Student: The target is a nitroreductase family protein from Rothia. Its site combines a strand edge, whose backbone needs hydrogen-bond partners, with greasy helix surfaces. How can one minibinder satisfy both?

The target sequence is: MVGQLDAASHLVILLAKKGLRYDTPWMRRTLEGRGLTEEQMQAALERYSYFQKHCIKVLESDRALFDWASKQTYIALGNMMTGAAMLGIDSCPIEGMDYDAVNELLASAGLFDPEEFGVSVAVTFGYRAREIAPKSRRPIEDLVTWA

The starting binder is: GKTVKTLVSDAGYMNALIRIIIIPVVDDDDEDDSVSIERDEEKNEWRATAKKDGREMQMVVREFPDGSVTLTMINDDGESVSFDFDPALQ

This is the structural model for those sequences.
Amino acid sequence: MVGQLDAASHLVILLAKKGLRYDTPWMRRTLEGRGLTEEQMQAALERYSYFQKHCIKVLESDRALFDWASKQTYIALGNMMTGAAMLGIDSCPIEGMDYDAVNELLASAGLFDPEEFGVSVAVTFGYRAREIAPKSRRPIEDLVTWA
Amino acid sequence: GKTVKTLVSDAGYMNALIRIIIIPVVDDDDEDDSVSIERDEEKNEWRATAKKDGREMQMVVREFPDGSVTLTMINDDGESVSFDFDPALQ
């Protein structure tokens, strides 16, 4: 992580929310914005429970649930990297860090509540300092399947 | 450089909540390199600027009354792209 910061002008850290289970007060509060009756609320929570348990199966562990939330940050990451490239700005996503240490450092600085959020991915943005290495890519038949 | 601001994005029931921490950074030793973070309270806006090796990049975060947030990246030619983070799109 430190070496990638040498070329960067901005370090951006994307956090994902923890504990997005169907049976949490936060989930209920989110649904309350829809003007639901209590009966409609229970039906919505039951549908979401089924979704999390059987469709995407993310309630098997705290890790699985957090990783599901983290997928949203990777969509944002992709958009930001693409937009930066349009401006001639280089970007480098970073997963090679000690997540426990980074979470502790940033949370202890008061930047987020570690019971509510955790570090998902980091990315640097900046102008290129050196020549870019040639790209390597798997053959298309390894990457694409038609149905 | 050091000052950190947290961008909070809260989008609807099915969207995972994303928070963004932006840290403008300069390397060590060049006297001409700088970072700054500026606040415009009227617009509820933060601007994180880094000047490095004679080039400038800015990241601007604006929070709107409805809770939506816009992140804008700006290059040293003044060209920009923006990313919207809506709290309530379902």
């Amino acid at each position: 992580m430190v070496g990638q910061l040498d070329a960067a002008s901005h370090l951006v850290i994307l956090l994902a929310k923890k504990g997005l289970r169907y049976d949490t007060p936060w989930m209920r509060r989110t649904l309350e914005g829809r003007g639901l009756t209590e009966e409609q609320m229970q039906a919505a929570l039951e549908r979401y429970s089924y979704f999390q348990k059987h469709c995407i199966k993310v309630l098997e562990s705290d890790r699985a649930l957090f990783d599901w939330a983290s997928k949203q940050t990777y969509i944002a990451l992709g958009n930001m990297m693409t937009g930066a490239a349009m401006l001639g700005i280089d970007s480098c996503p970073i997963e090679g860090m000690d997540y426990d240490a980074v979470n502790e450092l940033l949370a202890s600085a008061g930047l987020f509540d570690p019971e509510e959020f955790g570090v998902s991915v980091a990315v640097t943005f900046g102008y290129r300092a050196r020549e870019i290495a040639p790209k390597s890519r798997r053959p298309i038949e390894d990457l694409v399947t038609w149905a | 450089g050091k000052t950190v601001k947290t961008l909070v994005s809260d989008a609807g029931y099915m969207n995972a909540l994303i928070r963004i921490i932006i840290i403008p950074v300069v390397d060590d030793d060049d006297e001409d390199d700088s970072v700054s973070i500026e606040r415009d309270e009227e617009k509820n806006e933060w601007r994180a600027t880094a000047k490095k090796d004679g080039r400038e990049m800015q990241m601007v975060v604006r929070e709107f009354p409805d809770g939506s947030v816009t992140l804008t990246m700006i290059n040293d030619d003044g060209e920009s792209v923006s990313f919207d983070f809506d709290p309530a799109l379902q």

Tutor: The starting design pairs its second strand with the target's strand from S9 to K17, while later strands cover target M80, G83, L87 and F125. All structures here are models, and every binding effect is a prediction drawn from them, not a measurement.

Student: Does I22->L + I23->P + E79->S give better predicted affinity than the start?

Tutor: No, poorer predicted affinity. Binder I23 has a backbone hydrogen bond with target L11. Proline, which has no amide hydrogen, loses it and rests against target L5 and A8 as the pose shifts. Disrupted strand pairing is a plausible cause, though the substitutions are not separated.

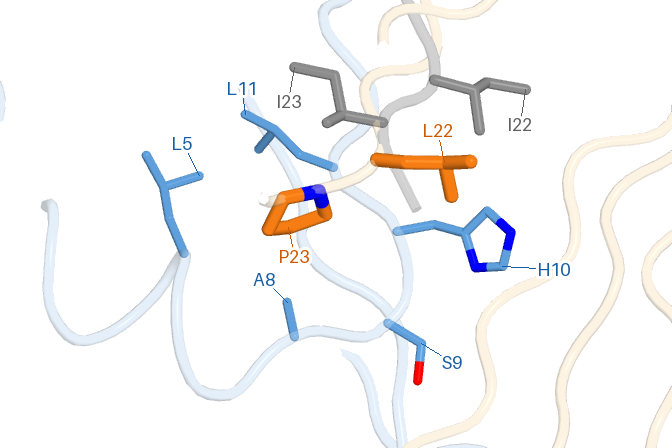
I23->P and I22->L near target L5, A8, H10 and L11, with the old binder laid onto the new pose, old side chains gray, new ones orange and target residues blue. Dashes in these pictures mark polar contacts in a single prediction; the description keeps to bonds found in a majority of the models.

Student: Is Y13->W + L17->M + R55->Q predicted to hurt or help binding?

Tutor: Neither. Binder W13 trades target Y48 for W26 and W68. M17 keeps its backbone bond to target K17 but turns toward L20, W68, A69 and Q72, and Q55 still lies against target Y127. One set of contacts seems simply to replace another.

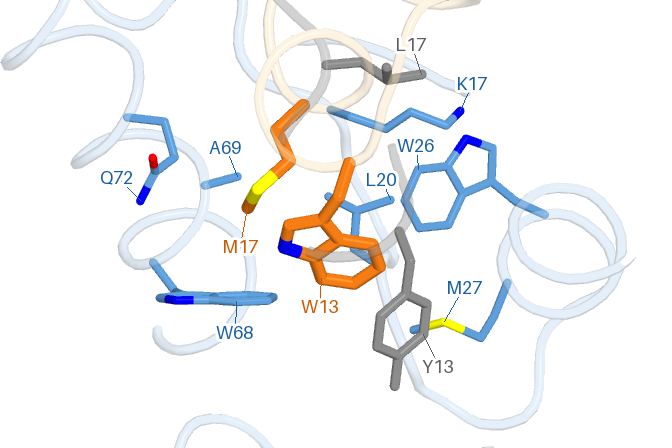
L17->M and Y13->W with target K17, L20, W26, M27, W68, A69 and Q72.

Student: Should L71->A + F85->I be considered a gain-of-binding variant?

Tutor: No, predicted binding is neutral. Alanine at binder 71 no longer reaches target M80, and I85 only grazes it. That leucine contact appears dispensable, or is offset by new contacts elsewhere.

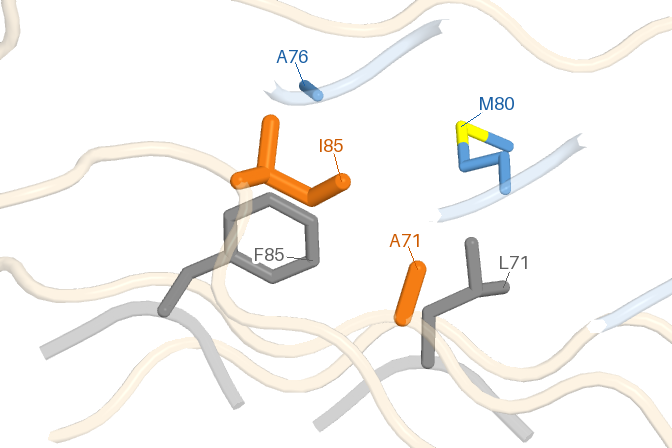
L71->A and F85->I with target A76 and M80.

Student: Where does Y13->H + D27->E land relative to the start?

Tutor: On par in the prediction. Binder H13 gives up tyrosine's packing on target M27 and Y48, while E27 hardly reaches target D6. Those tyrosine contacts probably contribute little.

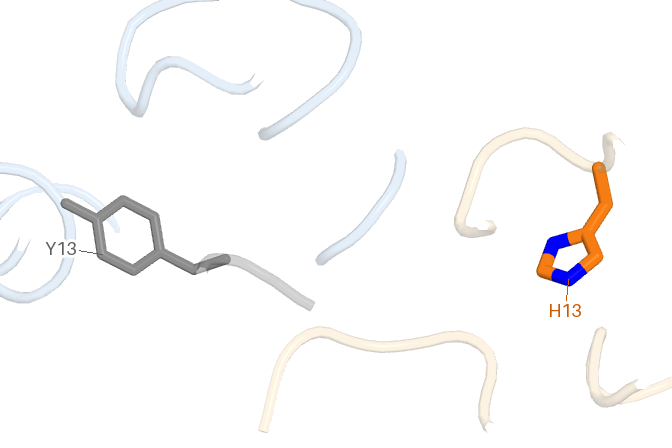
Y13->H, with the old binder laid onto the new pose.

Student: Does R19->V + F83->I improve the computed affinity?

Tutor: Yes, and it becomes the current lead. Binder V19 keeps arginine's backbone bond to target L15 and its packing on L15 and F117. I83 stays on target N79 and M80 but leaves G83, which binder M73 now touches. Both new side chains are beta-branched and suit strands, but the contacts offer no clear explanation.

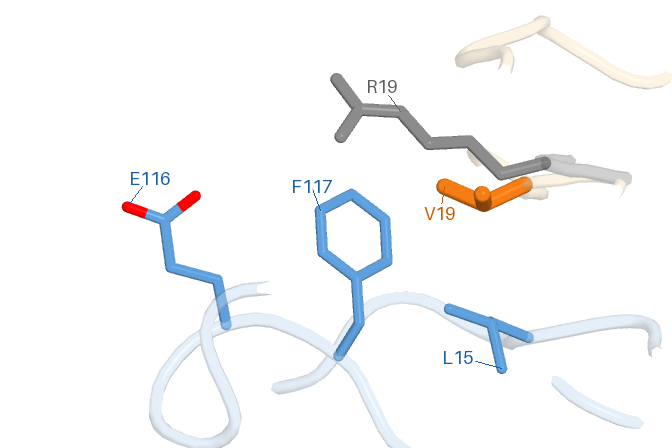
R19->V with target L15, E116 and F117.

Student: Does M57->L + M59->F hurt or help in the model?

Tutor: Neither. Both binder positions stay on target H10, but L57 loses target F125 and F59 loses V12. The patch seems to accept other hydrophobic shapes.

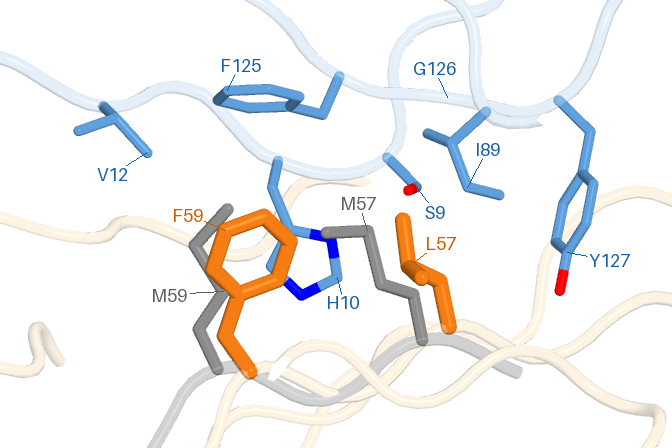
M57->L and M59->F with target H10, V12, I89 and F125.

Student: Is E56->Q + I83->F expected to gain binding?

Tutor: No, it is predicted to be neutral. Binder 56 bonds to target Y127 through its backbone, which glutamine preserves. F83 regains target G83 with no evident penalty, so isoleucine cannot simply be credited with the earlier gain.

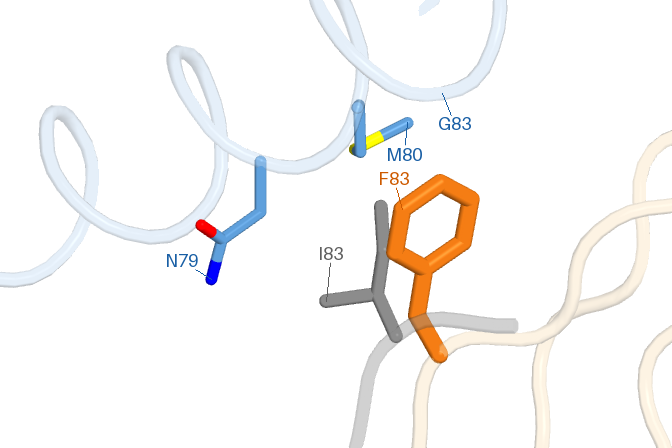
I83->F with target N79, M80 and G83.

Student: Where does A16->E + I21->W + V81->I land against the current lead?

Tutor: Below it in predicted binding. Binder E16 loses alanine's contact with target Q72 and brings a charge near the nonpolar L20 and W26. W21 adds target L106 and F112, while I81 keeps valine's partners. The charge or the tryptophan's bulk could be responsible.

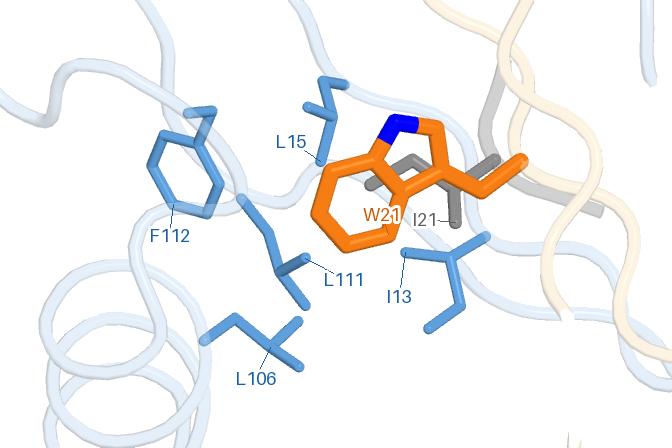
I21->W with target I13, L15, L106, L111 and F112.

Student: Does I20->S + I21->V + M73->Y give better predicted affinity?

Tutor: No, poorer. Binder S20 loses its packing on target L14, and V21 keeps its backbone bond to target I13 but no longer reaches L15 or L111. Y73 adds a hydrogen bond to the backbone of target M80. Thinner hydrophobic cover along the paired strand may outweigh that addition.

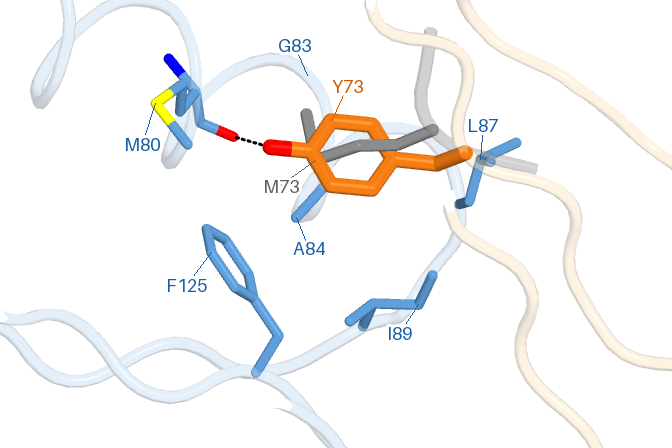
M73->Y with target M80, G83, A84 and F125.

Student: Does A16->V + K52->F hurt or help predicted binding?

Tutor: Neither. Binder V16 extends from target Q72 to L20, W68 and A69. F52 lies on target A7 but gives up lysine's hydrogen bonds to the D6 and A8 backbone. Gain and loss may cancel.

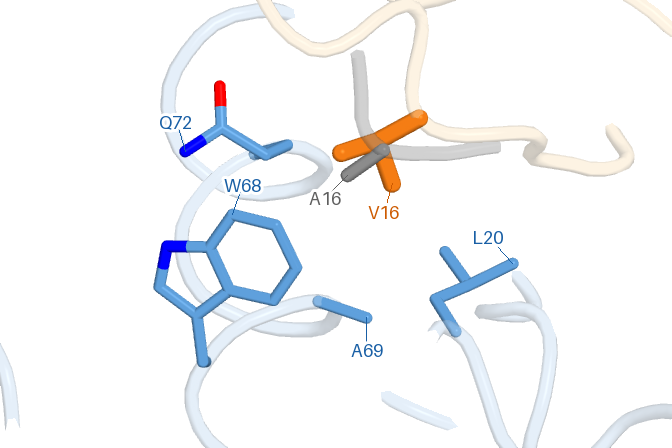
A16->V with target L20, W68, A69 and Q72.

Student: Should Y13->F + K52->Y + V81->P count as a gain of binding?

Tutor: No, it is predicted to lose binding heavily. Binder F13 leaves target I75, which the lead's tyrosine touches, and Y52 bonds to the backbone of target A7 and Y127 in place of D6 and A8. P81 keeps target M86 but loses G83 and L87. Since positions 13 and 52 have tolerated other changes, I suspect proline distorts its strand.

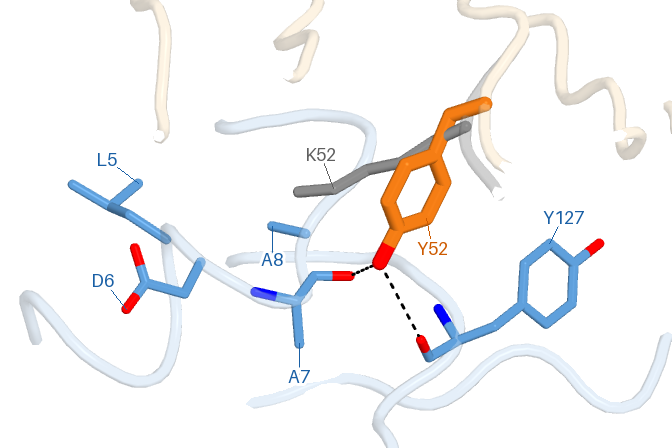
K52->Y with target D6, A7, A8 and Y127.

Student: Where does N15->F + L17->P + V25->I land?

Tutor: Above the current lead in the prediction, so all three carry forward. Binder F15 exchanges asparagine's hydrogen bond to target Y48 for packing on Q72. P17 still rests on target K17 and W26, though its backbone bond drops out in this model. I25 keeps its backbone bond to target S9 and adds packing on S9 and L11. Extra nonpolar contact at both ends of the paired strand may explain the gain.

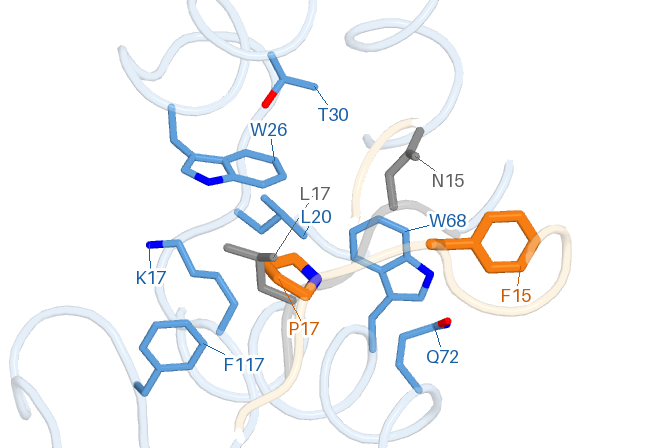
L17->P and N15->F with target K17, W26 and Q72.

Student: Does V19->R + M57->L give better affinity than this new lead?

Tutor: No, about equal predicted affinity. Binder R19 keeps valine's contacts, reaches target F112 and bonds to the backbone of L111. L57 again loses target F125, which might offset that.

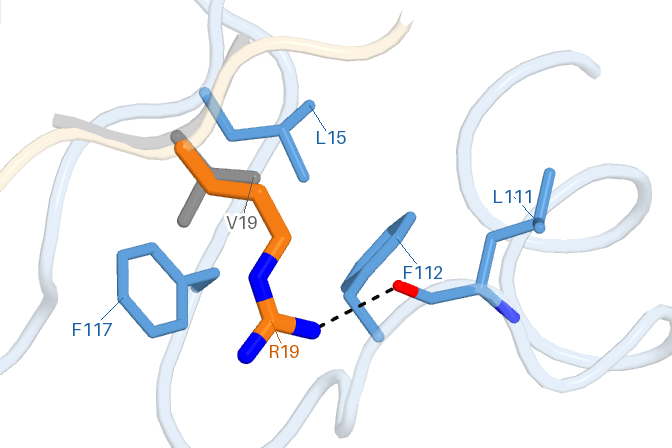
V19->R with target L15, L111, F112 and F117.

Student: Would V19->R + M59->F be expected to hurt or help?

Tutor: Neither. Binder R19 makes the same additions, and F59 adds target M80 to H10, V12 and F125. These extra contacts bring no clear predicted benefit.

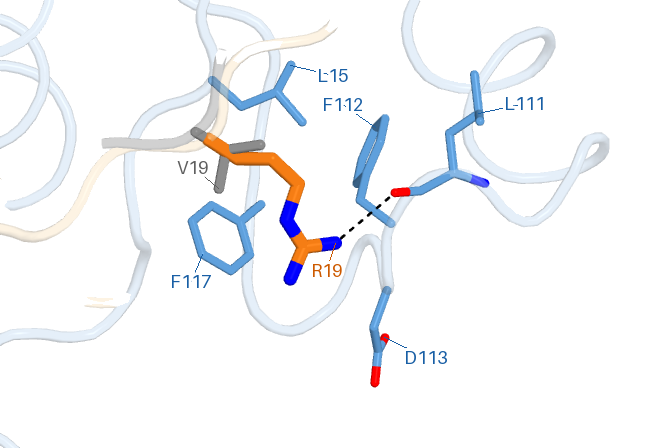
V19->R beside target L15, L111, F112 and F117.

Student: Is E56->K + S80->G a gain-of-binding variant?

Tutor: No, modelled binding is neutral. Binder 56 keeps its backbone bond to target Y127 despite the charge reversal, and binder 80 only skims target L87 either way. Neither side chain seems important here.

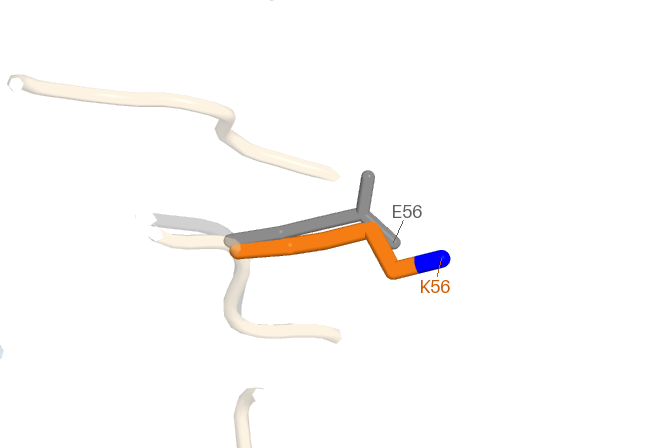
E56->K on the binder.

Student: Where does S9->A + D76->N land?

Tutor: On par in predicted binding. Binder 9 has no lasting target contact before or after. N76 retains aspartate's backbone bond to target Y127 and adds some packing there, so the charge appears unnecessary.

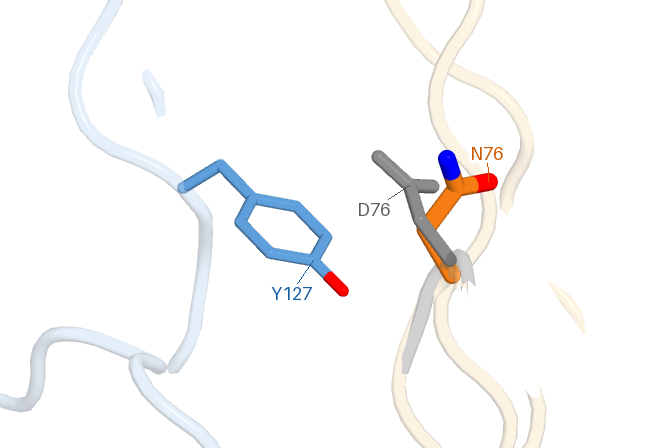
D76->N with target Y127.

Student: Does T6->V + V19->R + M59->F raise the computed affinity?

Tutor: No, it is about equal. Binder V6 touches target L111, which threonine does not steadily reach. R19 again bonds to that residue's backbone, and F59 keeps methionine's partners. The contacts don't show why the additions fail to register.

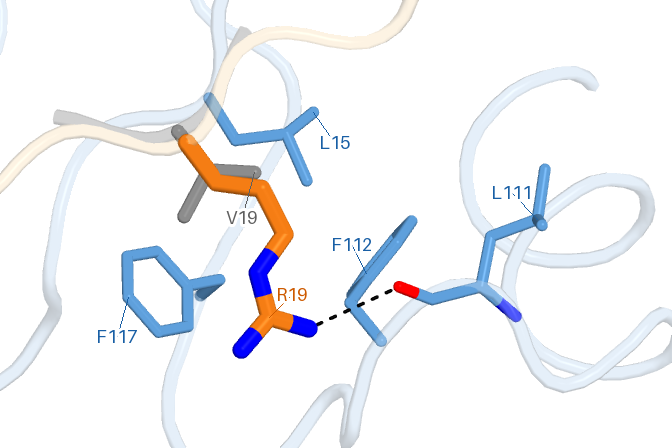
T6->V + V19->R + M59->F, showing position 19 with target L15, L111, F112 and F117.

Student: Is M14->G + V19->R predicted to hurt or help?

Tutor: It helps, and becomes the current lead. Binder M14 has no stable target contact, and G14 only brushes target Q72. R19 bonds to the backbone of target L111, while binder Y13 settles on target Q72 and A76 and hydrogen-bonds to N79. Because V19->R is neutral in other combinations, glycine may be letting the loop fit better, but it is never tested alone.

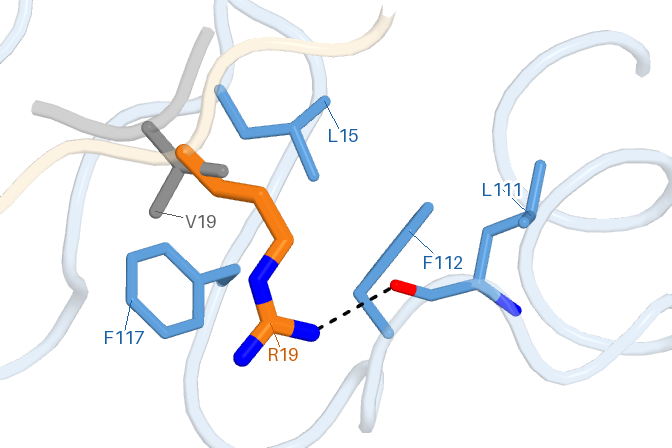
V19->R with target L15, L111, F112 and F117.

Student: Which design is best overall?

Tutor: That one, with a confidently modelled interface and far better predicted binding than the start. It carries M14->G + N15->F + L17->P + V25->I + F83->I, with position 19 back to arginine.

Its sequence is: GKTVKTLVSDAGYGFAPIRIIIIPIVDDDDEDDSVSIERDEEKNEWRATAKKDGREMQMVVREFPDGSVTLTMINDDGESVSIDFDPALQ

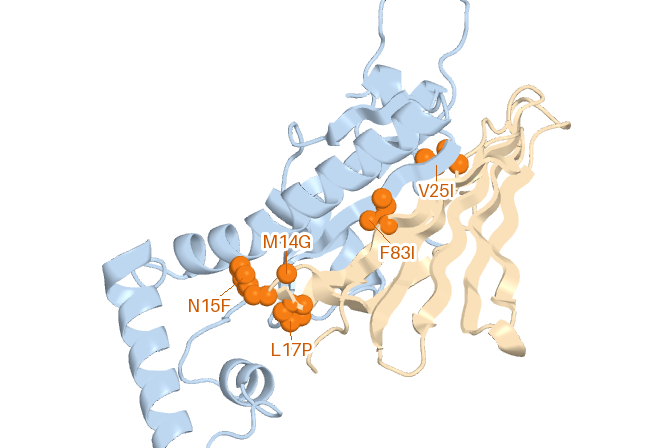
The final complex, with the target pale blue, the binder pale orange and side chains that differ from the start as orange spheres.

Student: So what does this target want from a binder?

Tutor: The predictions favor an intact paired strand, with binder 17, 19, 21, 23 and 25 making backbone bonds to target K17, L15, I13, L11 and S9. Isoleucines at binder 20, 21, 23 and 25 supply hydrophobic cover, while 19 takes valine or arginine, both able to lie on target L15 and F117.

Just before that strand, they favor a flexible G14 between aromatics, with binder Y13 on target Q72, I75 and A76, and F15 on target L20, W26 and W68. A small nonpolar residue suits binder 16. Hydrophobic side chains at binder 57, 59, 73, 81 and 83 cover the region around target M80, L87 and F125, with some freedom of shape. Binder 56 and 76 hold target Y127 through their backbones, so their charge seems to matter little.

The predictions argue against proline at binder 23 or 81, although the best design has one at 17, where the strand pairing ends. They also discourage glutamate at 16 together with tryptophan at 21, and shrinking 20 and 21. Each warning comes from combined substitutions, so the blame on any one is an inference.